Editing a minibinder against a bacterial DUF465 protein

The target is a bacterial DUF465 domain-containing protein: MSSDIDLRDPDWLLRRIHKFRQEVQHVEREYLELRTLLRDAEAALRAEPEDGEMRVRVHYLKGRMEDLERRHPWLVSGKAPEIAFWAPPAG

The starting binder is: SEEEEEEEAAKQLARILEKYVDKLFEAISEGDEKKIPEIMEEFKEEILKVLRKHPSLKLHYQLIAILDKSPMFKPIVERIREELEKLERRQ

Co-folded model of the target and the binder:
């Protein structure tokens, strides 16, 4: 099983970047969904602070989000994952 | 023969590209900030080892064409261009 990379093909890297973005797309969607659910749960808890069931839900959603952020820290950066940890050179 | 050596070097470079781009994207996905510069330096070193052992203008140009497609690899592209200039001066 040799690599299917052909050095004569200058577009290989662009296709690999597109593939990488597709591979991480589901992580980004899950994060956005969790963020929305947490925002709504926190608002509901603020309106009714004695709601024990909602307090458990907020704790659960925070845990889920923190786990995703730990595994995929680029989620906090707001940048595309392939550039989130790379500072461009000055100039 | 020279042609066979160049083709073998091209295969080595293709394997290096696949290995290190995959490692880099994995580290990015997992958010391992400390690994990213380490992987990038190893990637550069492995490329340069092959190019220095098998000095070929064609291989330098092919790698530059691939890697220049993303600003993410700009420091490596700059280093390959420096090595290419040295090779051109010897001819």

Every structure and every change in binding described here comes from prediction, not measurement.

Problem 1. The starting binder is the first parent, meaning the best design so far. It receives glutamate in place of Asp22 and methionine in place of Phe25, both in helix 1. Asp22 forms a salt bridge with target Arg16, and Phe25 rests against target Arg16, Ile17 and Phe20. How does the design rank?

Solution. It ranks better and becomes the parent. Glu22 keeps the salt bridge, while Met25 adds target Phe85 to the old contacts. The binder's loop also engages: Ser70 hydrogen-bonds to the backbone of target Phe85, and Pro71 meets target Ala87 and Pro88. Flexible methionine may help the surfaces settle together, though either edit could be responsible.

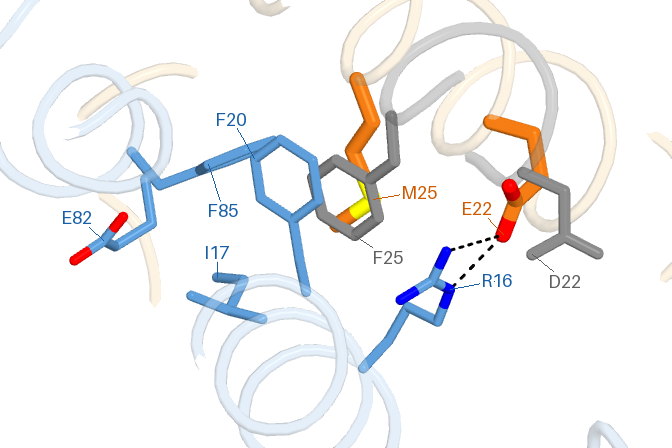
Positions 22 and 25 near target Arg16, Phe20 and Phe85, with old side chains gray, new ones orange and target residues blue. Each close-up shows one of several predicted models, with close polar atoms joined by dashes; the discussion ignores those that don't recur across predictions.

Problem 2. Next come proline in place of Ala14, methionine in place of Leu59 and tryptophan in place of Met72. Ala14 touches target Ile5, Leu59 grazes target Leu7, and Met72 lies against target Phe85. What happens?

Solution. The design scores far below the parent. Trp72 hydrogen-bonds to the backbone of target Ala84, but binder Lys69 loses its bond to target Pro10. Proline, lacking a backbone NH, may also disturb helix 1.

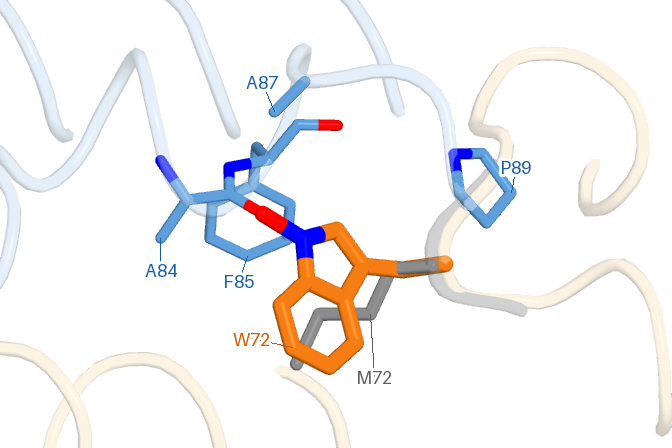
Tryptophan in place of Met72, beside target Ala84 and Phe85.

Problem 3. Consider tyrosine in place of Leu17 and phenylalanine in place of Leu67. Leu17, in helix 1, only brushes target Ile5, Leu7 and Trp12, and Leu67, in helix 3, just reaches target Leu13. How do the rings fare?

Solution. They are predicted to weaken binding greatly. Both make fuller contact with those neighbors, yet binder Pro71 leaves target Ala87 and Pro88. Added bulk may shift the helices and unseat the loop.

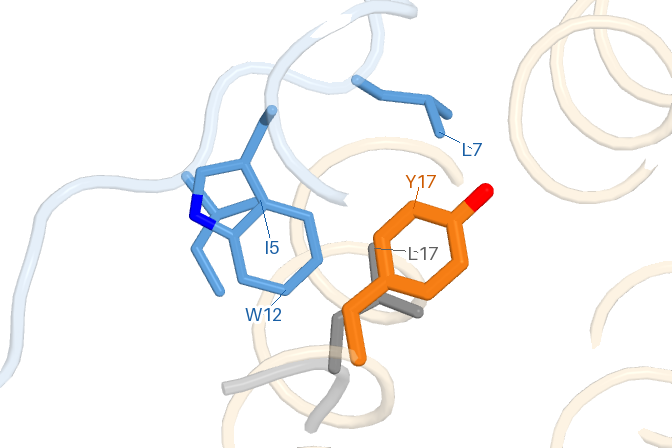
Tyrosine in place of Leu17, with target Ile5, Leu7 and Trp12.

Problem 4. A design has valine in place of Ala10, which grazes target Leu7, and isoleucine in place of Phe73, a loop residue lying against target Leu13 and Phe85. Where does it rank?

Solution. It ranks far worse, and no reliable binding arrangement emerges. The ring may be needed to span those two hydrophobic residues, although Val10 could share the blame.

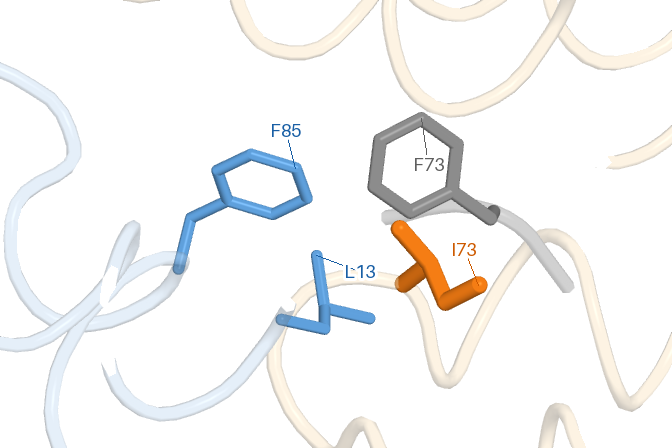
Isoleucine in place of Phe73, with target Leu13 and Phe85.

Problem 5. Take glutamate in place of binder Leu13, tryptophan in place of Leu59 and leucine in place of Pro71. Both original leucines touch target Leu7, Leu59 only lightly, while Pro71 sits against target Trp86, Ala87 and Pro88. What follows?

Solution. The design scores far below the parent. It docks differently, with Leu71 meeting target Glu28 and Tyr31, and Glu13 finding no lasting partner. Putting charge at a hydrophobic contact and freeing the loop could each upset the original fit.

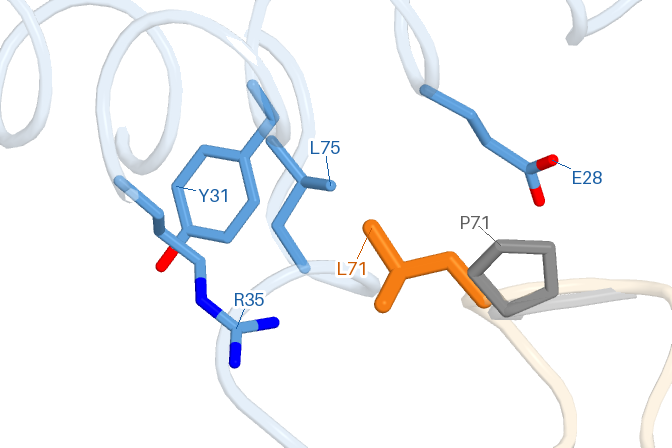
Leucine in place of Pro71 near target Glu28 and Tyr31, with the old binder overlaid on the new pose.

Problem 6. Now the edits are valine in place of Leu17 and arginine in place of Pro71. Leu17 skims target Ile5, Leu7 and Trp12, and Pro71 contacts target Trp86 through Pro88. What is the predicted effect?

Solution. Binding is predicted to weaken. Val17 meets target Ile5 and Trp12, but Arg71 retains only target Trp86, and binder Pro75 loses target Pro89. Compact proline probably suits this nonpolar stretch better than a long, charged chain.

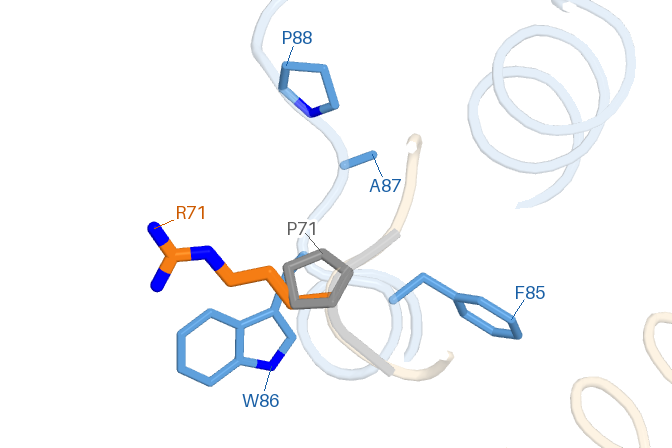
Arginine in place of Pro71, beside target Trp86, Ala87 and Pro88.

Problem 7. This design carries histidine in place of Glu30, asparagine in place of Ser70 and lysine in place of Met72. Glu30 grazes target Pro73, Ser70 bonds to the backbone of target Phe85, and Met72 leans on that same residue. How does it compare?

Solution. It ranks worse. Asn70 preserves the hydrogen bond, but Lys72 makes only glancing contact, and binder Pro71 loses target Ala87 and Pro88. Charge may be unwelcome beside this hydrophobic patch.

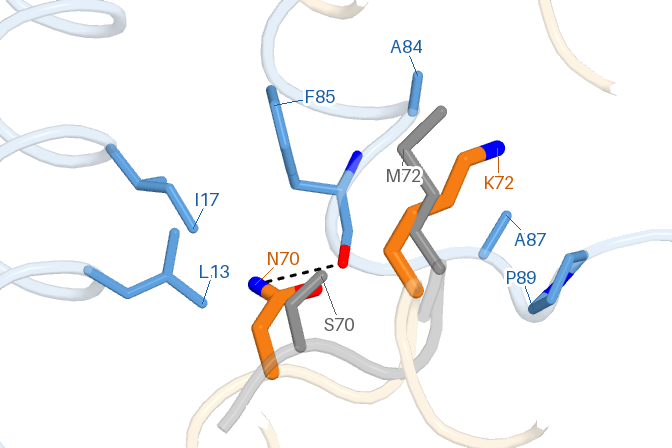
Asn70 and Lys72 edits near target Ala84, Phe85 and Ala87.

Problem 8. Suppose there is tryptophan in place of Ser29 and asparagine in place of Pro71. Ser29, late in helix 1, scarcely reaches target Phe20, Pro73 and Trp74, whereas Pro71 lies along target Trp86 through Pro88. What results?

Solution. The design scores about level with the parent, which stays. Trp29 contacts target Phe20, Glu23, Val24, Val27, His72 and Trp74. Asn71 bonds to the target backbone but gives up Ala87 and Pro88 there. A gain at one site may offset a loss at the other.

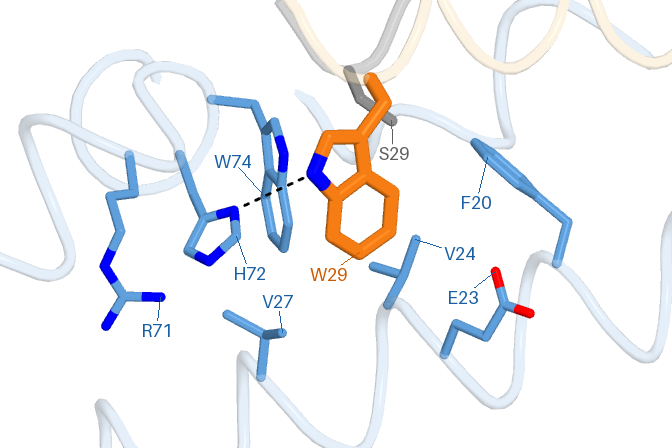
Tryptophan in place of Ser29, among target Phe20, Val24, His72 and Trp74.

Problem 9. Helix 3 receives methionine in place of Leu67 and arginine in place of Lys69. Leu67 brushes target Leu13. Lys69 bonds to the backbone of target Pro10, pairs with target Asp11 and touches target Leu14. How does this score?

Solution. It falls far below the parent. Both new residues keep the old contacts, but binder Ser70 loses its hydrogen bond and binder Pro71 parts from target Ala87 and Pro88. Even conservative edits here may displace the adjoining loop.

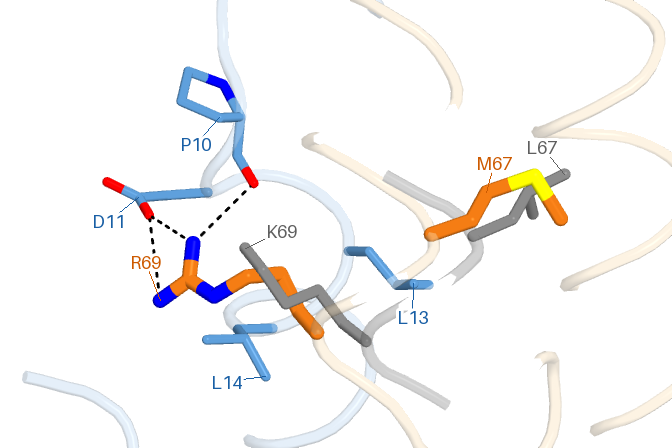
Met67 and Arg69 edits with target Pro10, Asp11, Leu13 and Leu14.

Problem 10. Helix 1 gets arginine in place of Glu18 and alanine in place of Val21. Glu18 hydrogen-bonds to target Ser3 and touches target Ile5, while Val21 nestles against target Trp12 and Leu13. What happens?

Solution. Predicted binding weakens sharply, and the binder cannot be placed with confidence. The charge reversal, the reduced hydrophobic surface or both may be responsible.

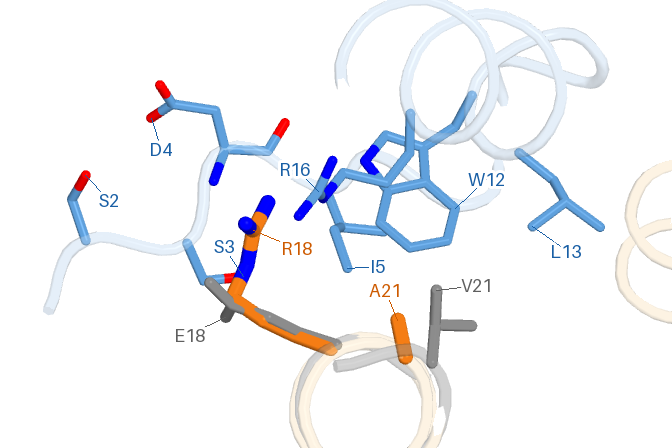
Arg18 and Ala21 edits overlaid on the parent's pose, near target Ser3, Ile5, Trp12 and Leu13.

Problem 11. Try tryptophan in place of Met25 and phenylalanine in place of Ser29. Met25 contacts target Arg16, Ile17, Phe20 and Phe85, and Ser29 skims target Phe20, Pro73 and Trp74. Where does the design land?

Solution. It ranks about the same, so the parent remains. Phe29 settles against target Glu23, Val24, Val27, His72 and Trp74. Trp25 gains target Val24, Pro81 and Glu82 but abandons target Arg16 and Ile17, so the exchanges may cancel.

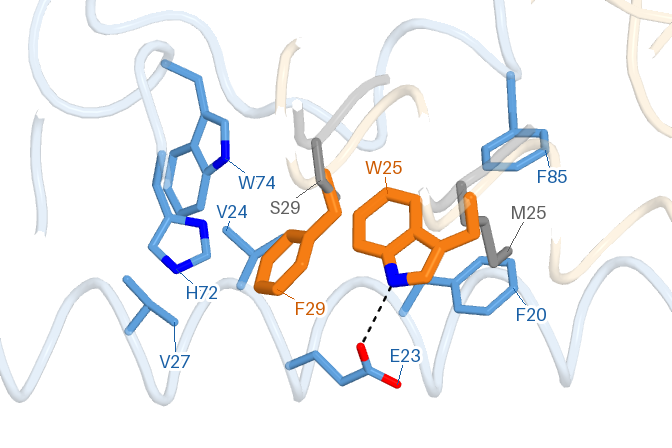
Trp25 and Phe29 edits among target Phe20, Val24, Trp74 and Phe85.

Problem 12. Another design has tyrosine in place of Ala14, which touches target Ile5, and phenylalanine in place of Met25, which meets target Arg16, Ile17, Phe20 and Phe85. How does it fare?

Solution. It ranks far worse. Phe25 keeps methionine's partners, but Tyr14 turns to target Asp6 and Trp12, and both it and binder Glu18 lose target Ile5. Position 14 may need alanine's small, helix-friendly side chain, though neither edit is tested alone.

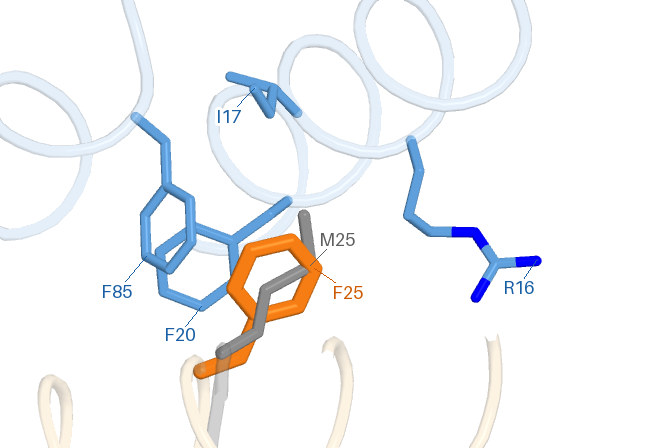
Phenylalanine in place of Met25, with target Arg16, Ile17, Phe20 and Phe85.

Problem 13. The edits are glutamine in place of Met72, tyrosine in place of Phe73 and alanine in place of Pro75. Met72 and Phe73 share target Phe85, Phe73 also touches target Leu13, and Pro75, in helix 4, meets target Pro89. What is the outcome?

Solution. Binding is predicted to weaken greatly. Gln72 still touches target Phe85, but Tyr73 no longer does, and Ala75 has no lasting contact. A more polar loop, without the neighboring proline, probably matches this nonpolar surface poorly.

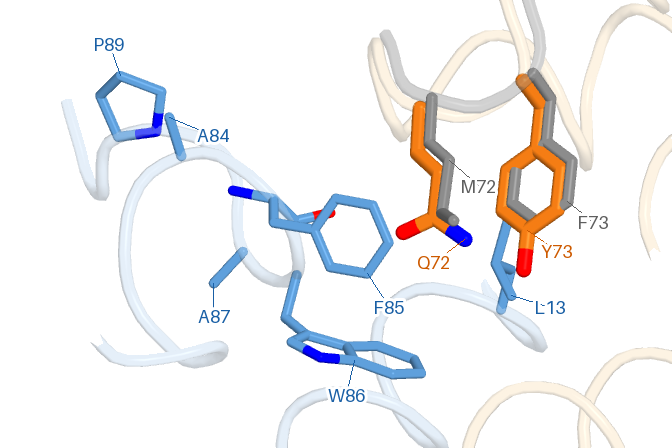
Gln72 and Tyr73 edits near target Leu13, Phe85 and Pro89.

Problem 14. Helix 1 receives valine in place of Ile28 and serine in place of Glu30. Ile28 contacts target Pro81, Ala84 and Phe85, and Glu30 grazes target Pro73. How does this compare?

Solution. It scores above the parent, and both edits carry forward. Val28 sits against target Phe20 and Pro81, while Ser30 remains peripheral. Smaller side chains may let the helix seat more comfortably, but the contacts offer no clear explanation.

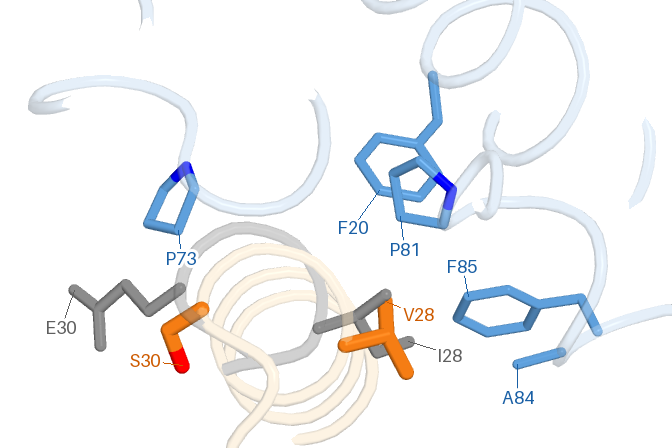
Val28 and Ser30 edits with target Phe20, Pro73 and Pro81.

Problem 15. Consider threonine in place of Leu24, methionine in place of Ser29 and leucine in place of Met40. Leu24 brushes target Phe85, Ser29 skims target Phe20, Pro73, Trp74 and Pro81, and Met40, in helix 2, has no consistent partner. What follows?

Solution. The edits are predicted to strengthen binding, and this design becomes the parent. Met29 lies among target Phe20, Glu23, Val24, His72 and Trp74, with backbone hydrogen bonds to the last two. Thr24 meets target Phe85, and Leu40 reaches target Pro89. Filling the largely hydrophobic space around position 29 plausibly helps, but larger rings there brought no net gain in their designs, so the other edits may matter too.

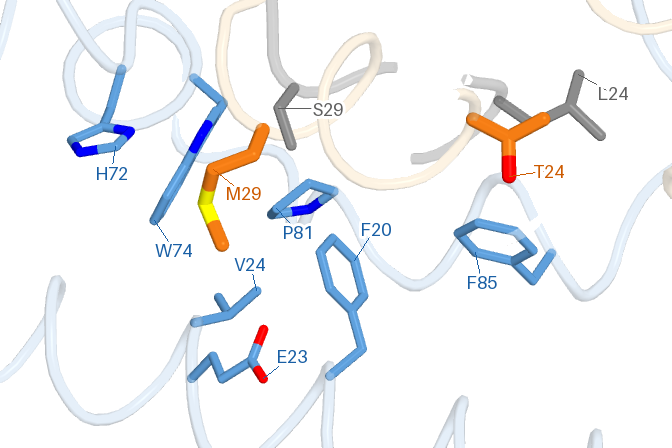
Thr24 and Met29 edits among target Phe20, His72, Trp74 and Phe85.

Problem 16. Take aspartate in place of Glu22, which pairs with target Arg16, and alanine in place of Ser30, which lightly touches target Arg71 and Pro73. Where does this rank?

Solution. It roughly ties with the parent and is not kept. Asp22 preserves the salt bridge, and Ala30 stays marginal. Either acid seems adequate, which hints that Met25 mattered more in the first design.

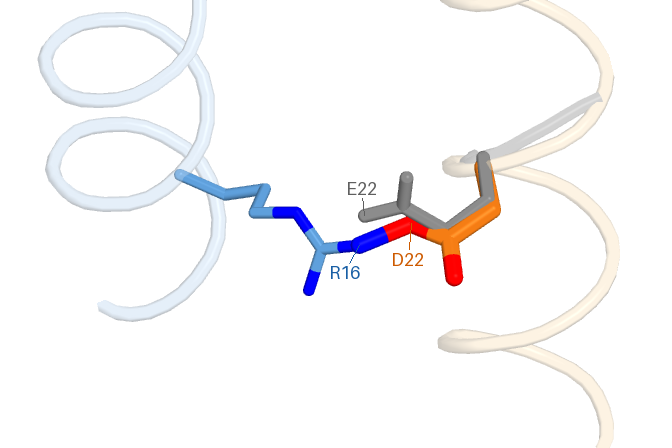
Aspartate in place of Glu22, beside target Arg16.

Problem 17. A design has tyrosine in place of Glu22 and serine in place of Met25. Glu22 pairs with target Arg16, and Met25 spans target Arg16, Ile17, Phe20 and Phe85. How does it score?

Solution. It scores far below the parent, with no trustworthy model of the complex. Removing both the acid and its hydrophobic neighbor probably costs helix 1 its central anchor.

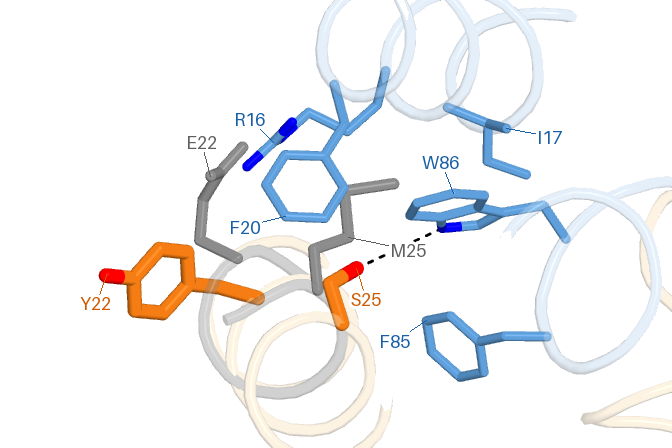
Tyr22 and Ser25 edits with target Arg16, Ile17, Phe20 and Phe85.

The best design is that of Problem 15, which ranks far better than the start and has a confidently predicted interface: SEEEEEEEAAKQLARILEKYVEKTMEAVMSGDEKKIPEILEEFKEEILKVLRKHPSLKLHYQLIAILDKSPMFKPIVERIREELEKLERRQ

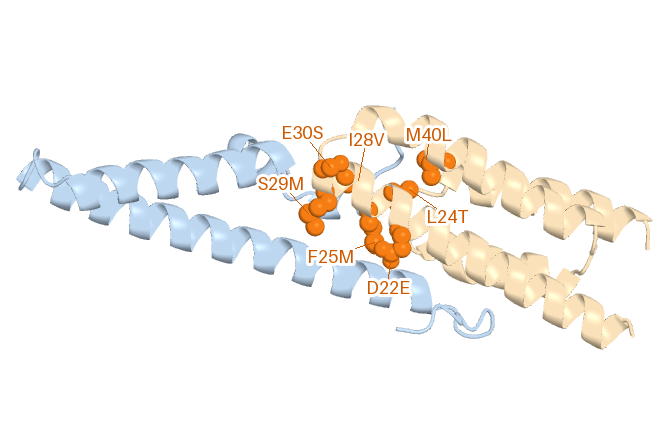
The final complex, with the target pale blue, the binder pale orange and side chains that differ from the start as orange spheres.

Because every design combines edits, the preferences of single positions are inferences. Along binder helix 1, the predictions favor nonpolar Leu13, small Ala14, hydrogen-bonding Glu18 and hydrophobic Val21 against the target's N-terminal region, and an acid at 22 for target Arg16. They favor methionine at 25 and 29, with compact Val28 between them, around target Phe20, Trp74, Pro81 and Phe85.

Further along the binder, they favor Lys69 for target Asp11, Ser70 for the backbone of target Phe85, and nonpolar Pro71, Met72, Phe73 and Pro75 against the target's C-terminal stretch. They disfavor charged or more polar residues at 72 and 73, arginine or leucine at 71, proline or bulk at 14, rings at 17 and 67, and very small side chains at 21 or 25. Added contacts seldom improve predicted binding when the binder's loop loses its hold on target Ala87 and Pro88.